# Designing a nanobody against AsIV-cont00015-ORF1

The target is AsIV-cont00015-ORF1, from Apophua simplicipes ichnovirus.

Target sequence: MYCVVDVLGFKQSGKEFVLKEFAMVTIDVKTVKHLEFVVKPPYPFNSLLKEYQYINSRLTRNVHGISWDSGTIPYEESKLYIRELLKKVHTIYVRGSEKRVWLRSLLNFSVQVVDLKKLECPSARELKKVSELHMCI

Starting nanobody, numbered sequentially rather than by an antibody scheme: EVQLVESGGGLVQPGGSLRLSCVGSGRGVGLYSMGWYRQAPGQEPEFLARIYWDGIPIYADSVKGRFTISRDLAKSTVYLQMDYLKPEDTAVYYCNARNDTTFEEAWGQGTQVTVSS

Every structure and binding outcome here comes from computational prediction, not from measurement.

## 1. I58V

Our model suggests that I58V does not appreciably affect recognition of the target. In the binder's CDR2, I58 rests against the target's helical residues E77, L80 and Y81. Valine, one carbon smaller, keeps L80 and Y81 but no longer reaches E77, while binder K64 gains a salt bridge to target E84. A compact, branched hydrophobic side chain seems sufficient here. The starting design remains the running best.

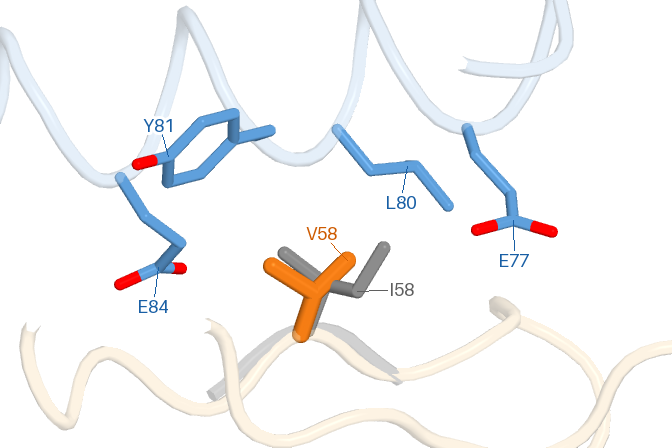
I58V beside target E77, L80, Y81 and E84, with the old side chain in gray, the new one in orange and target residues in blue. In every panel, a dashed line is a polar contact in that particular model; the discussion ignores those that don't recur across predictions.

## 2. D54N

Per the model, D54N probably enhances recognition of the target. The binder's D54, in CDR2, hydrogen-bonds to target Y81 and also lies against it. Asparagine retains the hydrogen bond without that packing, so the contacts alone do not explain the gain. One possibility is that a neutral amide is more comfortable than a carboxylate near a helix bearing the target's acidic E77 and E84. This mutant becomes the running best.

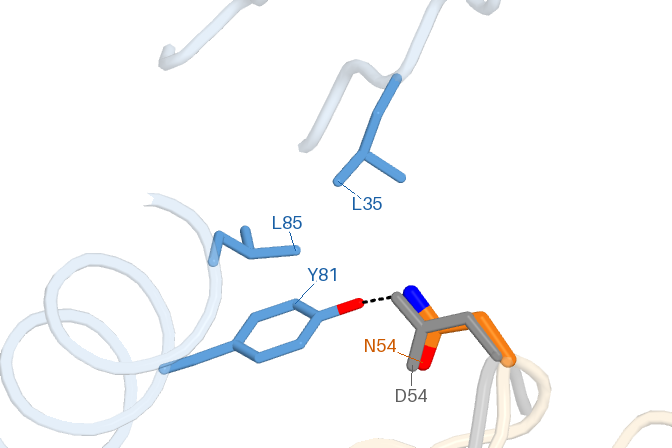
D54N with target L35, Y81 and L85.

## 3. I58H

The I58H variant's predicted affinity sinks far below the running best. In the running best, binder I58 touches target E77, L80, Y81 and E84. With histidine, the model finds no reliable binding arrangement, so the new contacts cannot be described. A flat, polar ring is plausibly a poor substitute on a surface that accommodates isoleucine or valine. I58 stays.

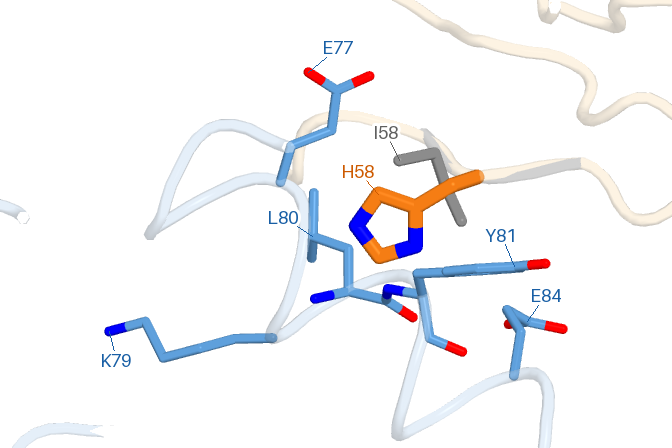
I58H, laid onto the earlier design's pose, with target E77, K79, L80, Y81 and E84.

## 4. D100N

Following D100N, predicted binding to the target is reduced. The binder's D100, in CDR3, meets a target loop, forming a backbone hydrogen bond with T72 and nestling against I73. Asparagine only grazes T72, and the binder's framework residue F47 also loses contact with target E77. Aspartate may help hold CDR3 in the shape that the backbone bond requires. The same chemical swap that helps at position 54 thus hurts here, and D100 is kept.

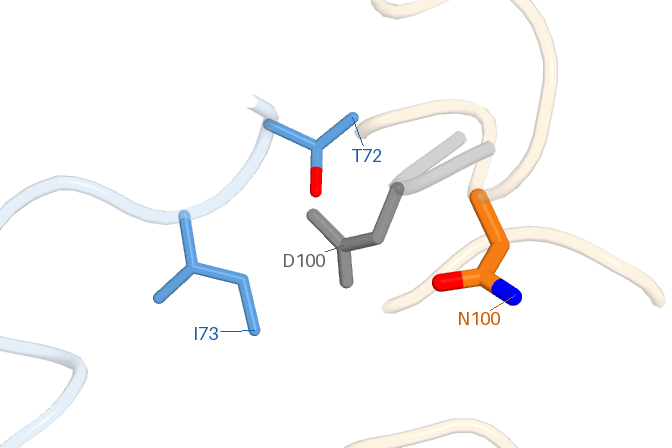
D100N with target T72 and I73.

## 5. R50K

Should the binder carry R50K, its affinity for the target is expected to fall sharply. Binder R50, in CDR2, forms a salt bridge with target E77, and so does lysine. Elsewhere, binder D100 loses its packing against target I73, and binder R98 comes close to the like-charged target K40. These changes hint at an unfavorable shift of CDR3, though they do not fully explain so large a loss. Preserving a salt bridge does not guarantee preserving the fit around it. R50 is retained.

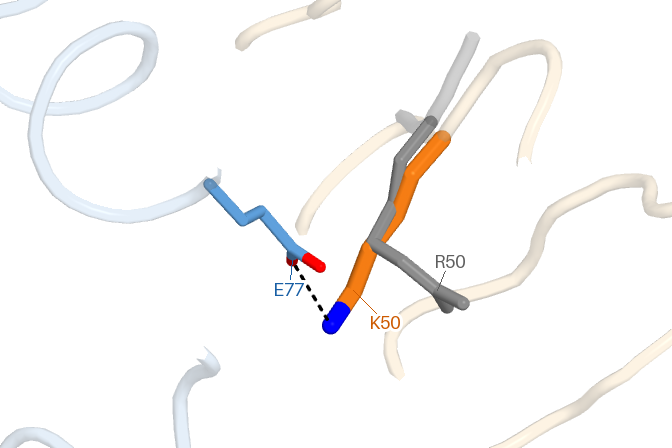
R50K with target E77.

## 6. I56Y

With I56Y in place, predicted binding stays about level. The binder's I56, in CDR2, lies across target Y81, E84 and L85. Tyrosine covers the same residues, and neighboring binder P57 now presses against target E84. This part of the helix appears to have room for an aromatic ring without rewarding the extra bulk. The running best keeps I56.

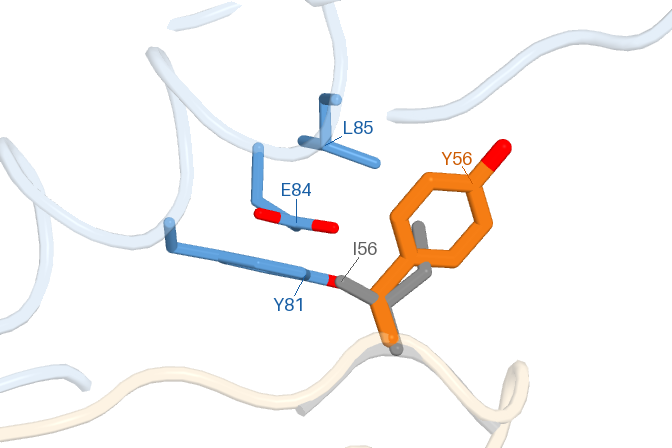
I56Y with target Y81, E84 and L85.

## 7. Y52L

Our model suggests that Y52L severely hinders recognition of the target. Binder Y52, in CDR2, hydrogen-bonds to target E77 and leans on target Y81. The leucine mutant yields no trustworthy placement on the target. Leucine has neither a hydroxyl for the glutamate nor an aromatic ring for the tyrosine; either loss could matter, and this swap cannot separate them. Y52 stays.

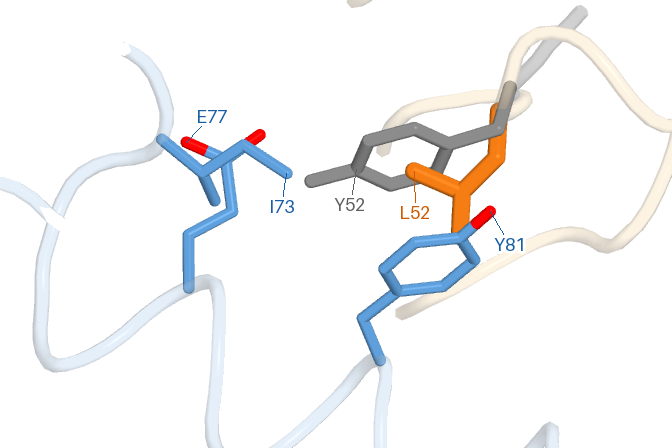
Y52L, laid onto the earlier design's pose, with target I73, E77 and Y81.

## 8. F103G

Per the model, F103G probably enhances recognition of the target by a wide margin. The binder's F103, in CDR3, sits against target T72. Glycine hardly reaches that residue, and binder R98 also gives up its contact with target P74. Lost contacts do not account for an improvement. The phenyl ring may crowd the target loop, or glycine's flexible backbone may let CDR3 settle with less strain. This mutant, which also carries D54N, becomes the running best.

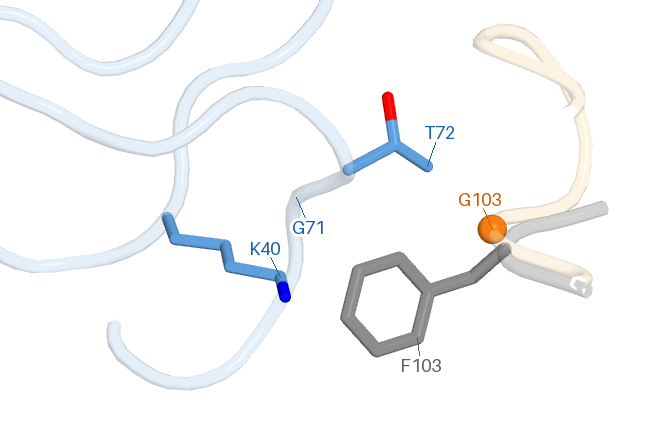
F103G with target K40, G71 and T72.

## 9. I58Y

The I58Y variant's predicted affinity drops far below the running best. Like isoleucine, tyrosine at binder position 58 contacts target E77, L80 and Y81, and it adds a hydrogen bond to E77. Binder Y37 also gains a hydrogen bond to target E77, binder F47 reaches target L80, and binder K64 forms a salt bridge with target E84.

Against these gains, binder I56 loses target E84 and binder D100 loses target I73. The large ring may force the interface into a less favorable arrangement, for which new polar bonds do not compensate. I58 is kept.

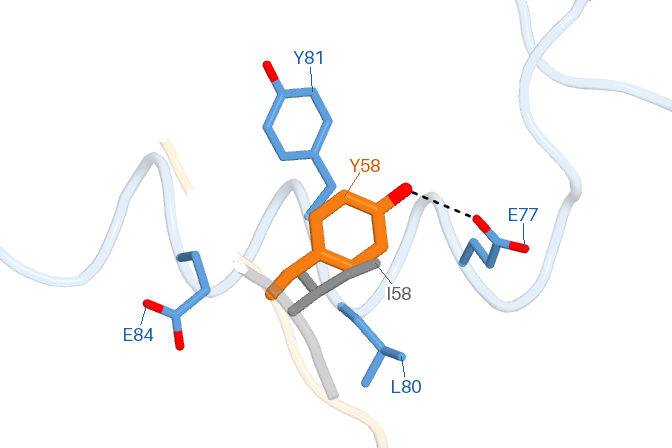
I58Y with target E77, L80, Y81 and E84.

## 10. I56V

Following I56V, predicted binding to the target is essentially unaltered. Binder I56 spans target Y81, E84 and L85, whereas the shorter valine holds Y81 and E84 but falls short of L85. Together with I56Y, this suggests that the position accepts a range of sizes and that its contact with L85 is dispensable. The swap is not carried forward.

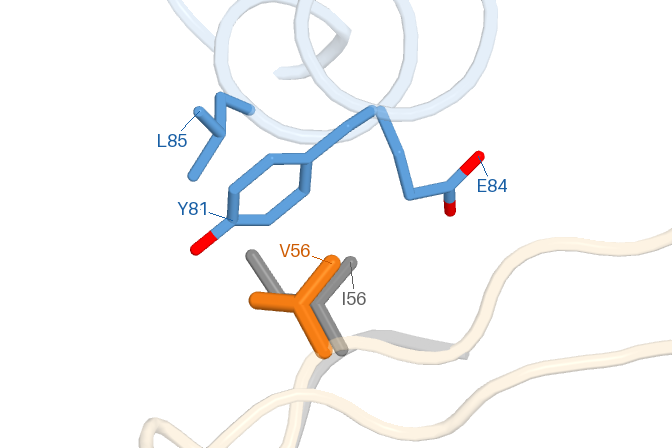
I56V with target Y81, E84 and L85.

## 11. P57A

Should the binder carry P57A, its affinity for the target is predicted to hold steady. Binder P57, in CDR2, only brushes target E84, and alanine does the same. Binder F47 loses its contact with target E77 at no evident cost. Proline restricts the backbone, but the loop does not seem to depend on that restriction. The running best is unchanged.

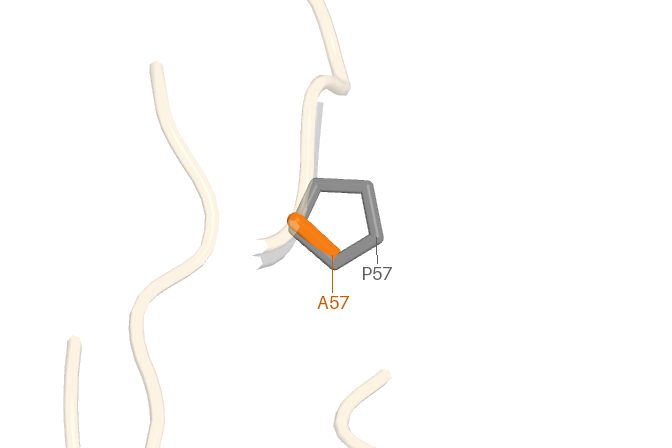
P57A, with no target residue close enough to be drawn.

## 12. I58M

With I58M in place, predicted binding falls steeply. Methionine touches the same target residues as binder I58, namely E77, L80 and Y81, but binder F47 loses target E77 and binder I56 loses target E84. Hydrophobicity alone appears insufficient. Isoleucine and valine are short and branch at the β-carbon, while methionine, histidine and tyrosine all extend farther and may disturb how their neighbors sit on the helix. I58 stays.

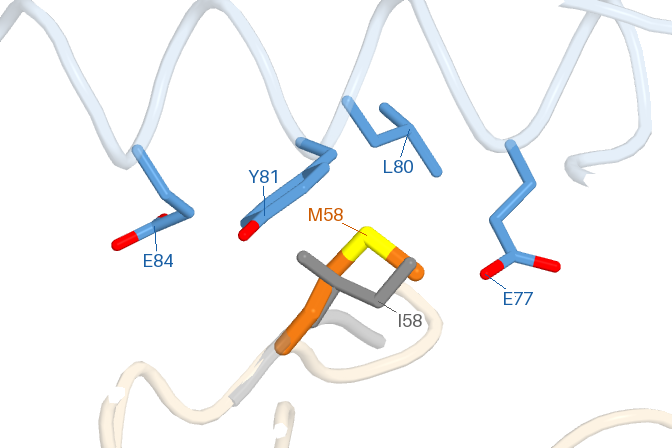
I58M with target E77, L80, Y81 and E84.

## 13. R50N

Our model suggests that R50N has little effect on recognition of the target. The salt bridge from binder R50 to target E77 gives way to a hydrogen bond from asparagine to the same residue. Positive charge therefore seems unnecessary here. Since lysine keeps the charge and fares far worse, the geometry of the polar contact may matter more, although R50K is tested without F103G and the comparison is imperfect. The running best keeps R50.

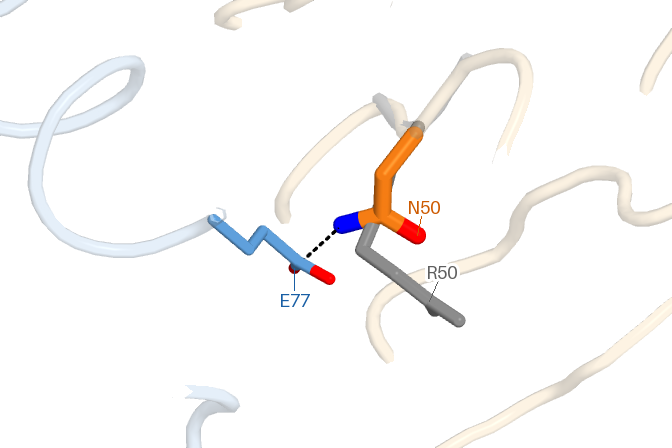
R50N with target E77.

## 14. R98T

Per the model, R98T probably leaves recognition of the target intact. Binder R98, in CDR3, forms a salt bridge with target E77. Threonine gives this up and makes only slight contact with target T72, while the binder's framework residue Y37 gains a hydrogen bond to E77. That bond, along with the glutamate's remaining partners, may cover the loss. The swap is not adopted.

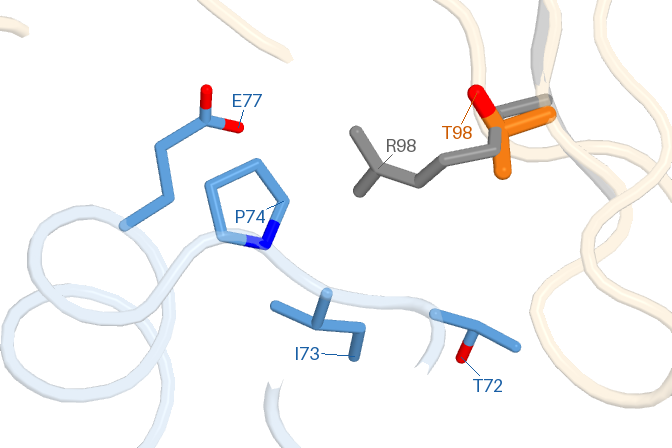
R98T with target T72, I73, P74 and E77.

## 15. R98W

The R98W variant's predicted affinity sinks below the running best. Tryptophan trades binder R98's salt bridge with target E77 for packing along target T72, I73 and P74. Binder Y37 again hydrogen-bonds to target E77, and binder E105 gains a salt bridge to target K40. However, binder D100 loses both its backbone hydrogen bond to target T72 and its contact with I73.

Because R98T tolerates losing the bridge to E77, the likelier cause is that the bulky indole displaces D100 from the target loop. D100N, which also weakens that attachment, supports this reading. R98 is retained.

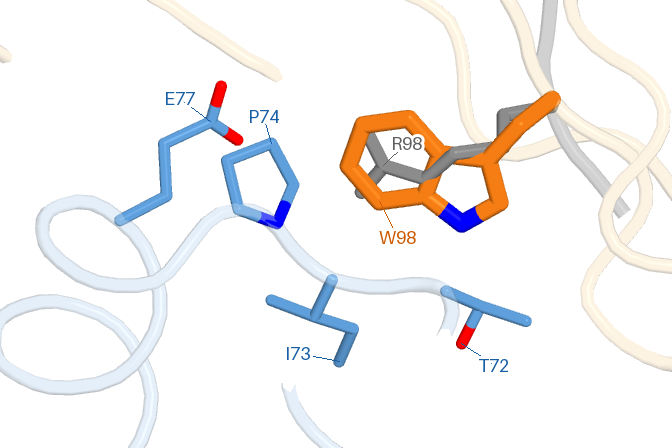
R98W with target T72, I73, P74 and E77.

## 16. P57H

Following P57H, predicted binding to the target is much the same. Histidine, like proline at binder position 57, scarcely contacts target E84, although binder I58 loses its contact with target Y81. With both alanine and histidine tolerated, this side chain seems to contribute little to the interface. P57 stays.

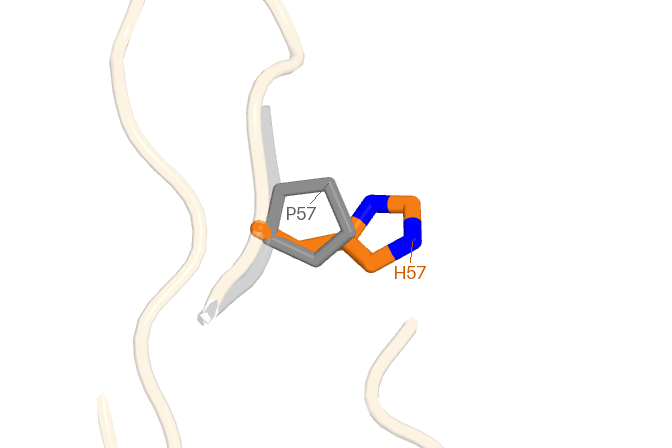
P57H, with no target residue close enough to be drawn.

## 17. G28N

Should the binder carry G28N, its affinity for the target is expected to remain about the same. Binder position 28 lies in CDR1 and makes no lasting contact with the target as either glycine or asparagine, which probably explains the indifference. The running best keeps G28.

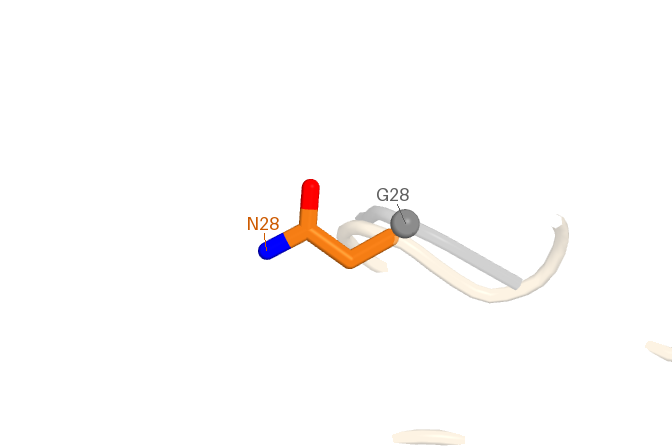
G28N, with no target residue close enough to be drawn.

## What the target favors

The best design overall carries D54N and F103G. It is predicted to bind far better than the starting nanobody, and its interface is modelled with confidence.

Final sequence: EVQLVESGGGLVQPGGSLRLSCVGSGRGVGLYSMGWYRQAPGQEPEFLARIYWNGIPIYADSVKGRFTISRDLAKSTVYLQMDYLKPEDTAVYYCNARNDTTGEEAWGQGTQVTVSS

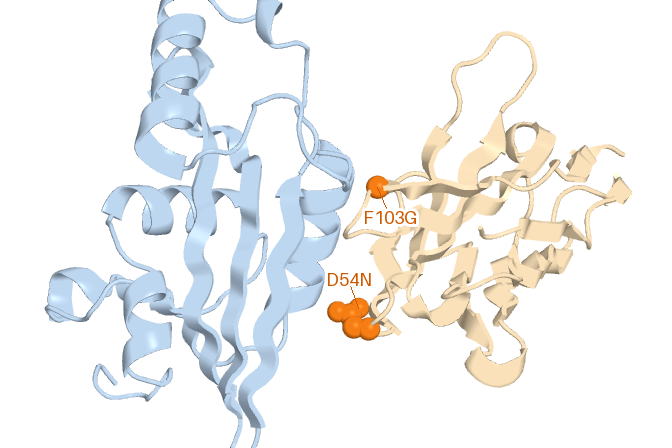
The whole final complex, with the target in pale blue, the binder in pale orange and the side chains that differ from the start as orange spheres.

The predictions favor a binder that sets CDR2 against the target helix bearing E77, L80, Y81, E84 and L85. Target E77 is the polar hub, receiving salt bridges from binder R50 and R98, a hydrogen bond from Y52 and packing from F47. Either arginine can go individually, with asparagine at 50 or threonine at 98, but tyrosine is favored at 52, where it engages both target E77 and Y81.

Along the same helix, the predictions favor a compact, β-branched hydrophobic residue at binder position 58 and neutral asparagine at 54 to hydrogen-bond with target Y81. Binder position 56 accepts valine, isoleucine or tyrosine, and positions 57 and 28 tolerate the swaps tried. Binder W53 rests on the target's strand residue L35, though its importance is untested. At the target's T72–I73 loop, the predictions favor aspartate at binder position 100, with its backbone hydrogen bond intact, and glycine at 103.

The choices to avoid in the binder, according to the predictions, are long or ring-bearing side chains at 58, leucine at 52, lysine at 50, asparagine at 100 and aromatic bulk at 98 or 103. Added contacts are not favored when they come at the expense of the binder's seating on the target's helix and loop.